# Minibinder mutations at the HSP90-like ATPase domain of a Nonomuraea protein

A tryptophan projects from a helix in the middle of this binding site, with a second tryptophan two turns away and the edge of a β-sheet alongside. The target is a histidine kinase/HSP90-like ATPase domain-containing protein from Nonomuraea.

Target sequence: MSDQVLVELTFPGVAAWVPLARRWVADALVAAGHRDMDGARLVTSELVGNAVLHTASGRPGGLVMVRVSQVAEAVARIEVIDQGAKTSPHPRRSDDDECGGRGLWAVQQSSISWGTRNAPLRWNLVWAEVSTLELLSAGASP

Starting 64-residue minibinder: PTILVEIIIGKLVLIRVPEELLEPLKDTIKLIIEAYQKWLKDNAEDPEEDNLPVKIRKREEDNQ

Here is the predicted structure of the unmutated complex.
Amino acid sequence: MSDQVLVELTFPGVAAWVPLARRWVADALVAAGHRDMDGARLVTSELVGNAVLHTASGRPGGLVMVRVSQVAEAVARIEVIDQGAKTSPHPRRSDDDECGGRGLWAVQQSSISWGTRNAPLRWNLVWAEVSTLELLSAGASP
Amino acid sequence: PTILVEIIIGKLVLIRVPEELLEPLKDTIKLIIEAYQKWLKDNAEDPEEDNLPVKIRKREEDNQ
């Protein structure tokens, strides 16, 4: 099954927009027929927050793009594209993950899989695939 | 046939959405527009920047 991009949103990289991005993602998935958006909400908050706090997207004039795709009937992919390192690349600065590790830990716990890749023009893409399967299936009670 | 709607709000906000999802998302889109207008007022040096340009484009991908 090929992935279907549902919606995209580009916005200023400031913390005040994290709740809007979360709502955008959740509402898009509801509109596409998904039933449980808790994982998508958490992942969106962590990935967009990371873009705002740790990349050039959080600088004045910085931008974040969020893309939501349907991977399967109850699986969504959330991609956050950020503008990369704030000034210049430092080979070992990312190894100082004492604060950032908690956000990625939450993504790990709430996603089926996640990853990062470099995009052209020094931009980064961070993605996570989350289940949107409603946990209250008919078999849950007995 | 897919019709993509692009909504460009000022210089910093871009929404891309299939036409079929516009109605379910219209309230959220309004919230985004309002949030950007508020952000501009809080961050603009020129208070006369109340006039927020909104541009809407539709592209039909498979009809000529």
């Amino acid at each position: 099954m090929s992935d279907q991009v549902l919606v995209e949103l580009t916005f200023p990289g400031v913390a005040a927009w994290v709740p809007l991005a979360r709502r955008w993602v959740a509402d898009a998935l509801v509109a596409a027929g998904h039933r449980d958006m808790d994982g998508a909400r958490l992942v969106t908050s962590e990935l967009v927050g990371n873009a705002v706090l740790h990349t050039a997207s959080g600088r004045p004039g910085g931008l974040v793009m969020v893309r939501v795709s349907q991977v399967a009937e109850a699986v969504a992919r959330i991609e956050v594209i950020d503008q990369g390192a704030k000034t210049s690349p430092h080979p070992r600065r990312s190894d100082d993950d004492e604060c950032g590790g908690r956000g990625l830990w939450a993504v790990q716990q709430s996603s089926i899989s996640w990853g990062t890749r470099n995009a052209p023009l020094r931009w980064n893409l961070v993605w996570a695939e989350v289940s949107t399967l409603e946990l209250l299936s008919a078999g849950a009670s007995p | 046939p897919t019709i993509l709607v692009e909504i460009i709000i000022g210089k910093l906000v871009l929404i891309r959405v299939p036409e079929e999802l516009l109605e379910p998302l219209k309230d959220t889109i309004k919230l985004i527009i309002e949030a950007y207008q508020k952000w501009l007022k809080d961050n603009a040096e020129d208070p006369e920047e109340d006039n927020l340009p909104v541009k809407i484009r539709k592209r039909e991908e498979d009809n000529q």

The binder's second strand pairs with the target's edge strand at E8 and T10, while its first helix covers target W24 and W17. All structures and binding effects here are computed, so they are plausible estimates and not measurements. Each mutant is made from, and compared with, the best binder so far, called the incumbent.

## A35->R

Binder A35, in the first helix, rests against target W17 and L20. With arginine here, the binder is predicted to be far tighter, and it becomes the incumbent. R35 has the same partners, so the contacts do not readily explain the gain, though its long aliphatic stem may cover them more fully.

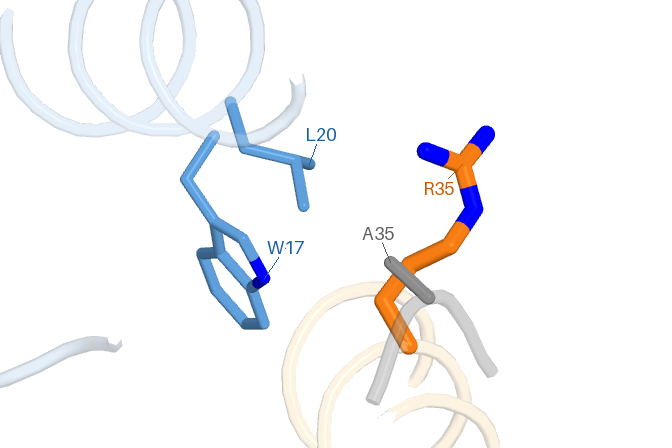
A35->R beside target W17 and L20, with the old side chain gray, the new one orange and target residues blue. Dashes in these pictures mark polar contacts in a single prediction; a bond that most other predictions lack is treated as absent in the text.

## R16->Y and T28->R

Binder R16, in the second strand, forms a salt bridge with target E8; helix residue T28 touches target W24 and hydrogen-bonds to D27. For this binder, the pair is expected to hinder binding and is dropped. Y16 loses the salt bridge. R28 makes one with target D27 but also approaches target R23, where charge repulsion may contribute to the loss.

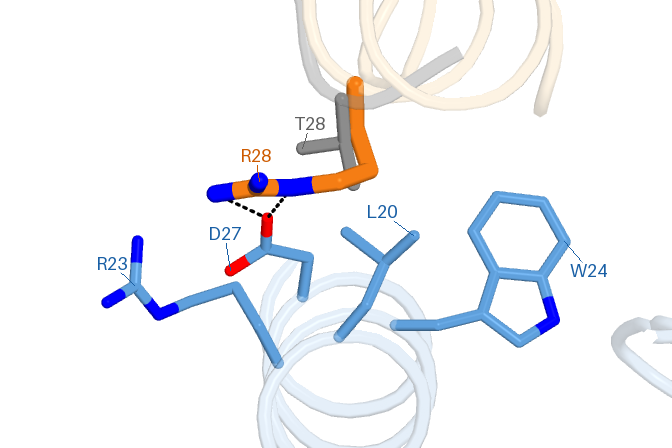
T28->R with target L20, R23, W24 and D27.

## I15->V and R35->A

Strand residue I15 of the binder leans on target W24, and R35 covers target W17 and L20. Shortening both weakens modelled binding, so the incumbent stays. V15 still reaches W24, while A35 keeps only W17. Undoing the favorable arginine probably accounts for the decline.

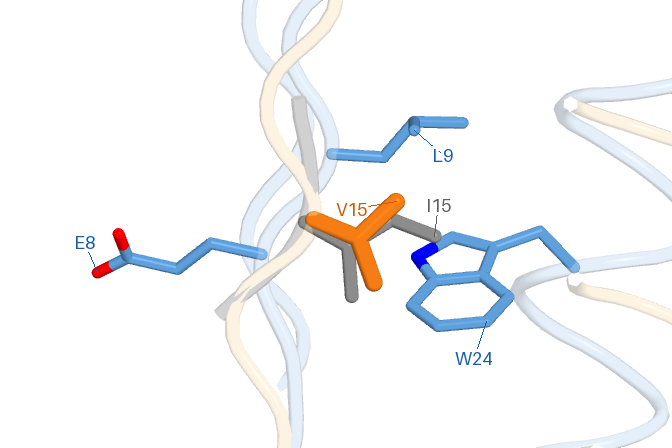
I15->V with target E8, L9 and W24.

## R16->I and L25->I

Binder R16 pairs with target E8, and L25 lies along the target helix at W24, D27, A28 and A31. Two isoleucines yield a binder computed to match the incumbent, and neither is kept. I25 gives up target A28 and A31. I16 retains the backbone hydrogen bond without the salt bridge, suggesting that the charge pair is dispensable.

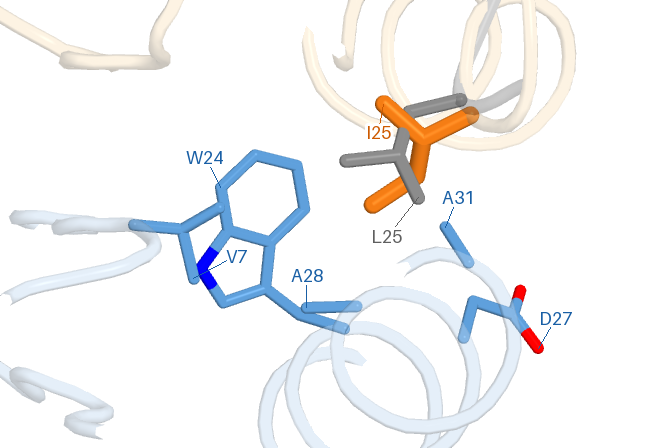
L25->I with target V7, W24, D27, A28 and A31.

## P24->A and R35->A

Early in the binder helix, P24 meets target A31; farther along, R35 meets target W17 and L20. Compared with the incumbent, this mutant is predicted to reduce affinity sharply and is discarded. A24 only grazes target A31, and A35 loses target L20. Packing probably suffers at both ends, although the proline's share is not isolated.

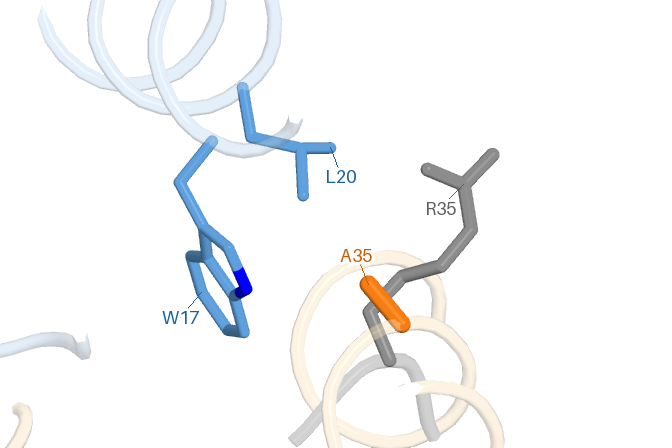
R35->A with target W17 and L20.

## V13->G and R35->M

Binder V13, in the second strand, just brushes target T10, while R35 lies over target W17 and L20. The prediction puts this mutant on par with the incumbent, which stays. G13 remains marginal, and M35 holds both partners and adds target A16. Nonpolar reach may therefore matter more than charge at position 35.

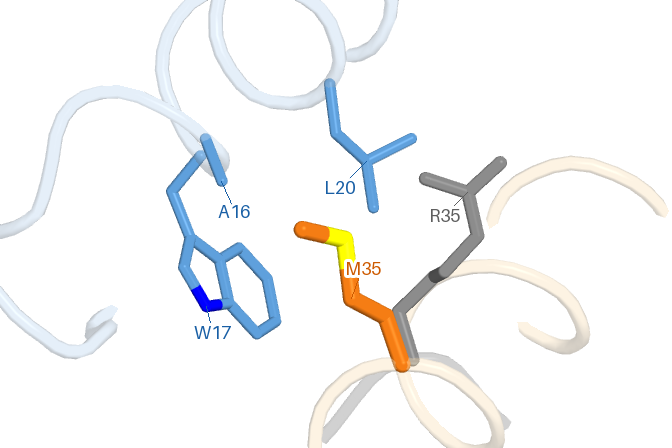
R35->M with target A16, W17 and L20.

## L25->F and W39->L

In the binder helix, L25 spans the target from W24 to A31, and W39 sits against target P12. These mutations are expected to hinder binding severely and are dropped. F25 trades target A31 for V7, while L39 leaves target P12 for W17. Either the added bulk at 25 or the missing ring at 39 could be responsible.

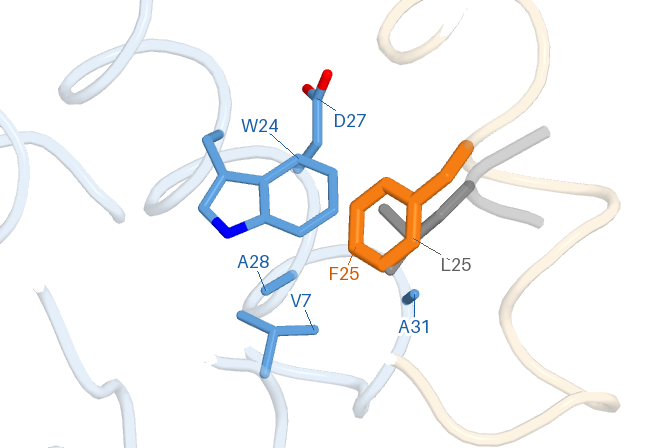
L25->F with target V7, W24, D27, A28 and A31.

## E20->H and R35->I

Binder E20, near the start of the helix, scarcely reaches target Q4; R35 contacts target W17 and L20. The pair leaves predicted binding about the same and is not adopted. H20 finds no stable partner, and I35 keeps both of arginine's, again consistent with a hydrophobic role.

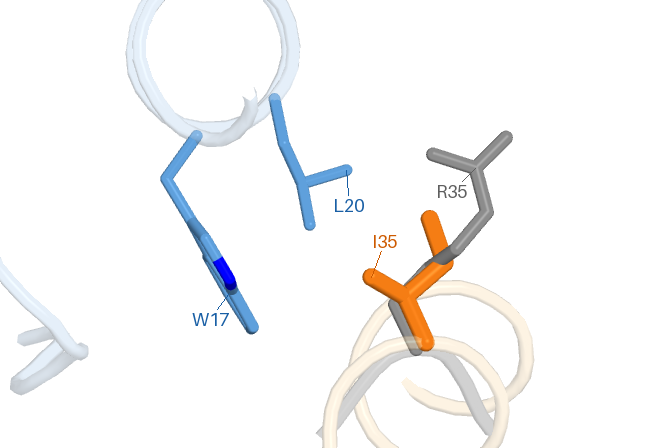
R35->I with target W17 and L20.

## I15->Y and V17->M

From the binder's second strand, I15 touches target W24 and V17 touches target V7. Enlarging both yields a far looser binder in the prediction, so the incumbent stands. M17 stays on V7, but Y15 loses W24 and merely skims target E8. The tyrosine may be too large for the space beside the tryptophan.

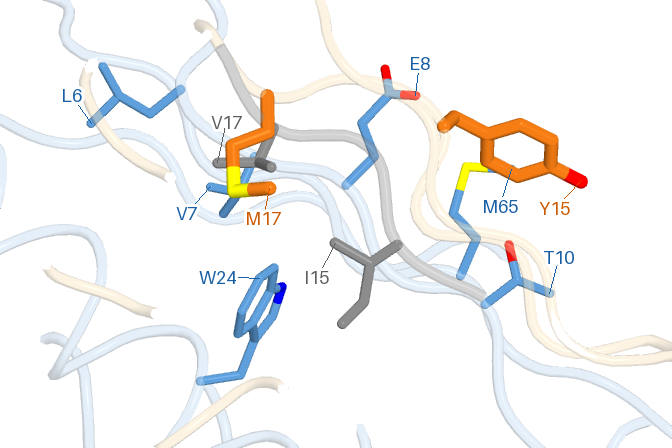
I15->Y and V17->M, with the old binder laid onto the new pose, among target L6, V7, E8, T10, W24 and M65.

## L4->Y and D50->K

Neither binder L4, in the first strand, nor D50, in a loop, has a steady partner on the target. Together the mutations are predicted to enhance affinity, and both enter the incumbent. Y4 hydrogen-bonds to the backbone of target V5, which a leucine side chain cannot do. That bond is a plausible cause, though K50, still without a contact, could act through overall charge.

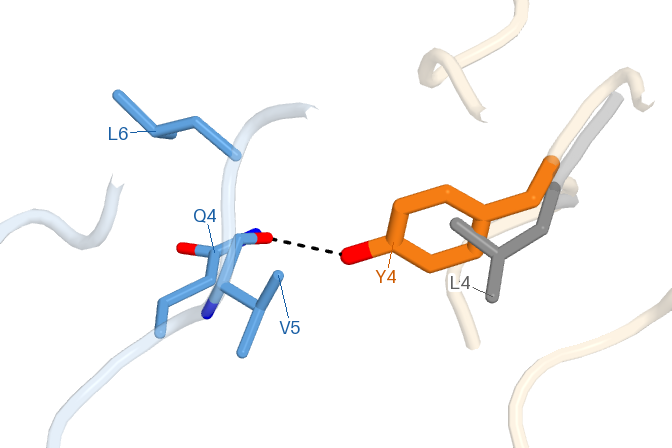
L4->Y with target Q4, V5 and L6.

## W39->M

Binder W39 lays its indole against target P12. With methionine, the binder is modelled as far looser, and tryptophan stays. M39 still touches P12, so contact alone seems insufficient. A flat aromatic face probably suits the proline ring better than a flexible chain does.

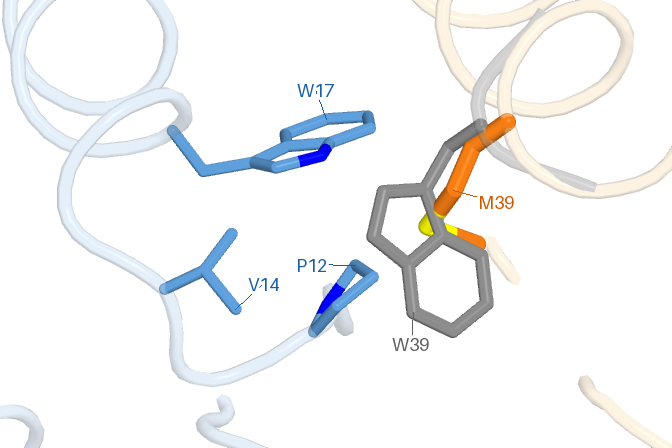
W39->M with target P12, V14 and W17.

## Y4->W and L14->D

Binder Y4 bonds to the backbone of target V5; L14 touches target L9 and pairs backbones with T10. For this binder, the combination is computed to hinder binding greatly and is rejected. W4 exchanges its hydrogen bond for packing against target V5, L6 and V7. D14 keeps its backbone bond but loses target L9. Aspartate is charged and a poor strand former, so it may unsettle the pairing; losing the tyrosine's bond may also matter.

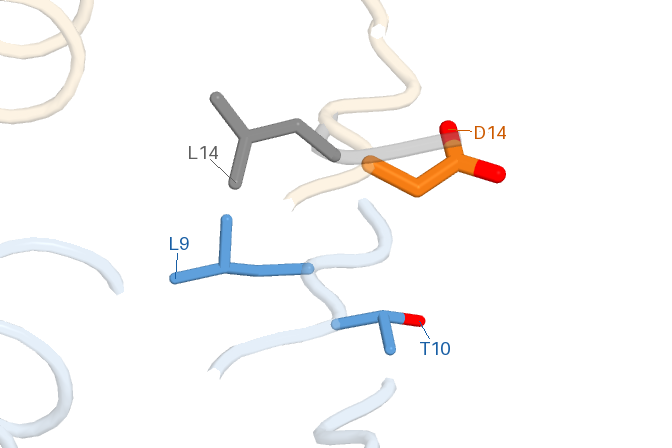
L14->D with target L9 and T10.

## P18->K and R35->A

Binder P18, late in the second strand, touches target L6, while R35 covers target W17 and L20. The pair strengthens predicted binding, and both mutations are carried forward. K18 makes a backbone hydrogen bond with target L6, bonds to Q4 and packs along Q4, V5 and L6. Proline lacks a backbone NH, so replacing it probably extends the strand pairing enough to outweigh A35 losing target L20.

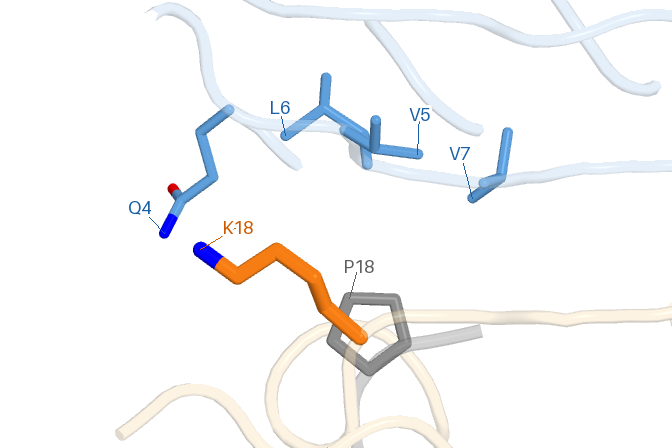
P18->K with target Q4, V5, L6 and V7.

## W39->Y

Binder W39 still rests on target P12. Tyrosine yields a binder expected to be equivalent to the incumbent, which keeps tryptophan. Y39 holds the same contact. Set against methionine, this supports the inference that the position favors an aromatic ring.

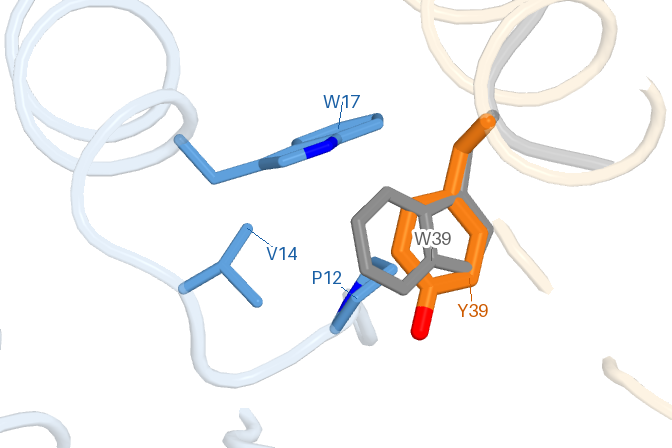
W39->Y with target P12, V14 and W17.

## R16->K

Binder R16 engages target E8 through backbone, packing and charge. Lysine is predicted to preserve affinity and is not adopted. K16 keeps the backbone bond and packing but loses the salt bridge, which this single mutation suggests contributes little.

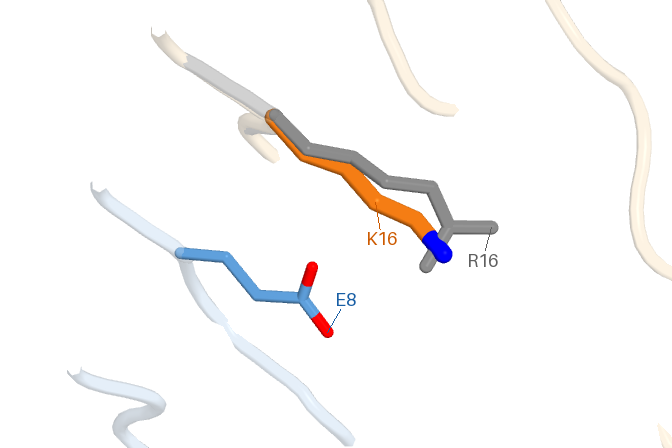
R16->K with target E8.

## I15->L and L31->M

Binder I15 abuts target W24, and helix residue L31 only brushes target R23. The computed outcome is on par with the incumbent, which stays. L15 keeps W24 and adds target L9, while M31 settles against target L20 and R23. Similar nonpolar side chains appear interchangeable here, with no evident reward for the added contacts.

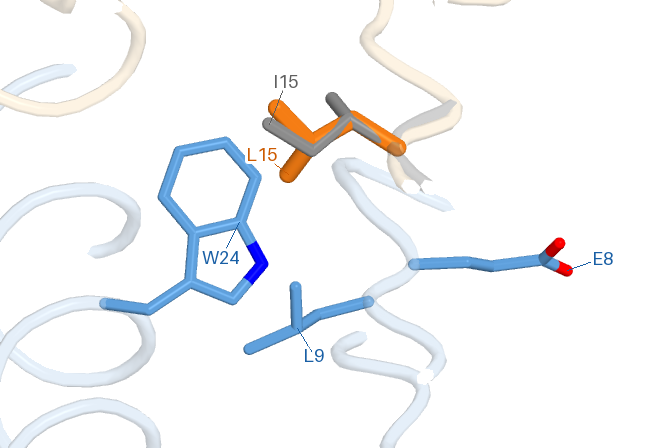
I15->L with target E8, L9 and W24.

## L14->I and K18->L

Binder L14 contacts target L9 and T10, and K18 runs along target Q4, V5 and L6. The pair is modelled as binding-neutral and is not kept. I14 loses L9 but stays bonded to T10. L18 gives up the hydrogen bond to target Q4 yet retains the backbone bond to L6, which points to the backbone as the useful feature at 18.

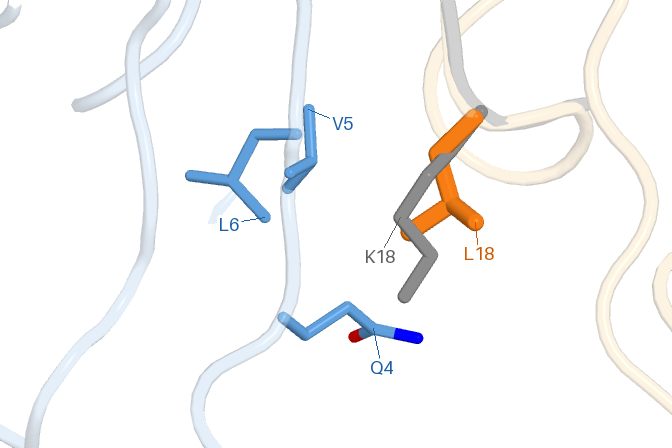
K18->L with target Q4, V5 and L6.

## L14->I and E45->P

Binder L14 touches target L9 and bonds to T10, whereas loop residue E45 has no lasting target contact. These mutations leave predicted binding essentially unchanged, and the incumbent remains. P45 makes no steady contact either. I14 again keeps only the backbone bond, so a strand-favoring residue apparently suffices.

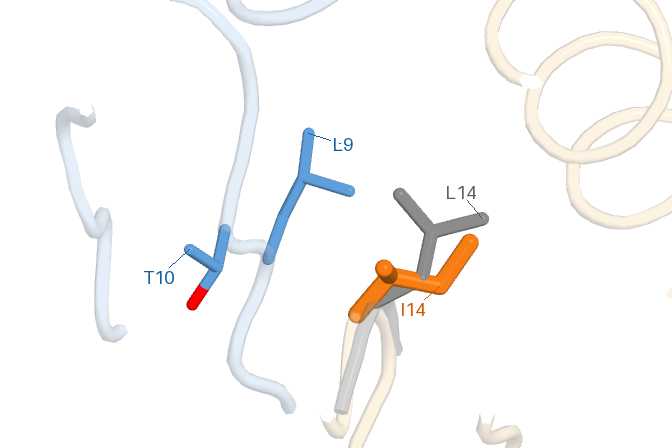
L14->I with target L9 and T10.

## L12->V and L25->M

Binder L12, in the second strand, touches target T10, and L25 meets target W24, D27, A28 and A31. Applied together, the mutations yield a binder of about equal predicted strength and are not adopted. V12 keeps T10, and M25 swaps target A31 for V7. Phenylalanine makes the same swap, so that mutant's decline more likely reflects its rigid bulk or the accompanying W39->L.

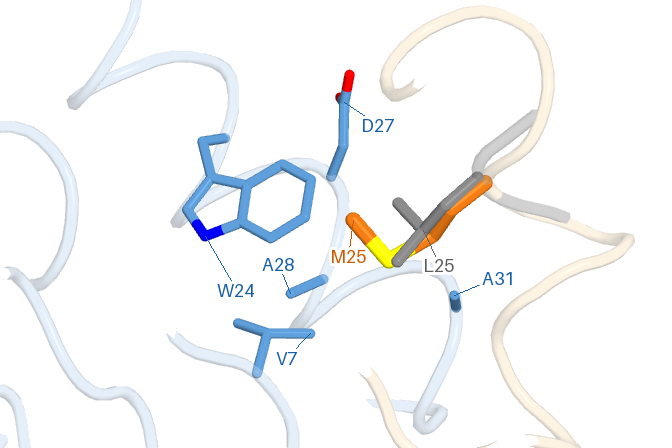
L25->M with target V7, W24, D27, A28 and A31.

## What the target wants from a binder

The best design carries L4->Y, P18->K and D50->K, with position 35 back at alanine. It is predicted to bind far better than the starting design, and its interface is modelled with confidence.

Final sequence: PTIYVEIIIGKLVLIRVKEELLEPLKDTIKLIIEAYQKWLKDNAEDPEEKNLPVKIRKREEDNQ

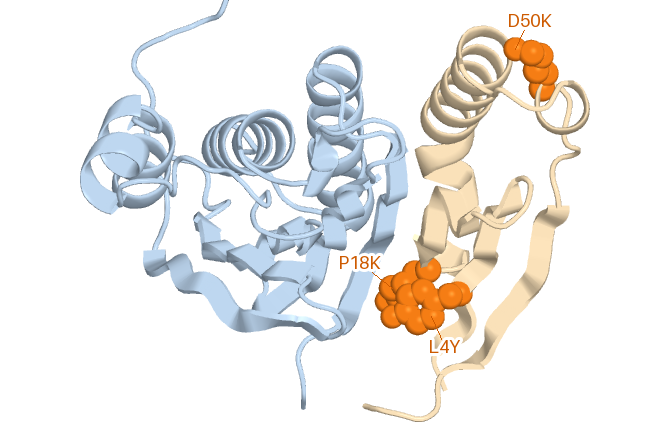
The final complex, with the target pale blue, the binder pale orange and side chains that differ from the start as orange spheres.

The predictions favor a binder strand whose backbone pairs with target T10, E8 and L6 through positions 14, 16 and 18. Leucine or isoleucine suits 14, position 16 needs no salt bridge, and 18 accepts lysine or leucine. Tyrosine at binder position 4 adds a bond to target V5, though its benefit is seen only together with K50.

Around target W24, the predictions favor medium-sized nonpolar side chains: isoleucine or leucine at binder position 15, and leucine, isoleucine or methionine at 25. Binder I29, I32 and Y36 also cover the target's tryptophans but are untested. Position 39 prefers tryptophan or tyrosine against target P12. At 35, arginine outperforms alanine, and methionine and isoleucine appear comparable to arginine, although none of these three is tested alongside K18.

The clearest thing to avoid is a nonaromatic residue at binder position 39. With less certainty, because each comparison involves a second mutation, the predictions also disfavor aspartate at 14, tyrosine at 15, proline at 18 and arginine at 28, close to target R23.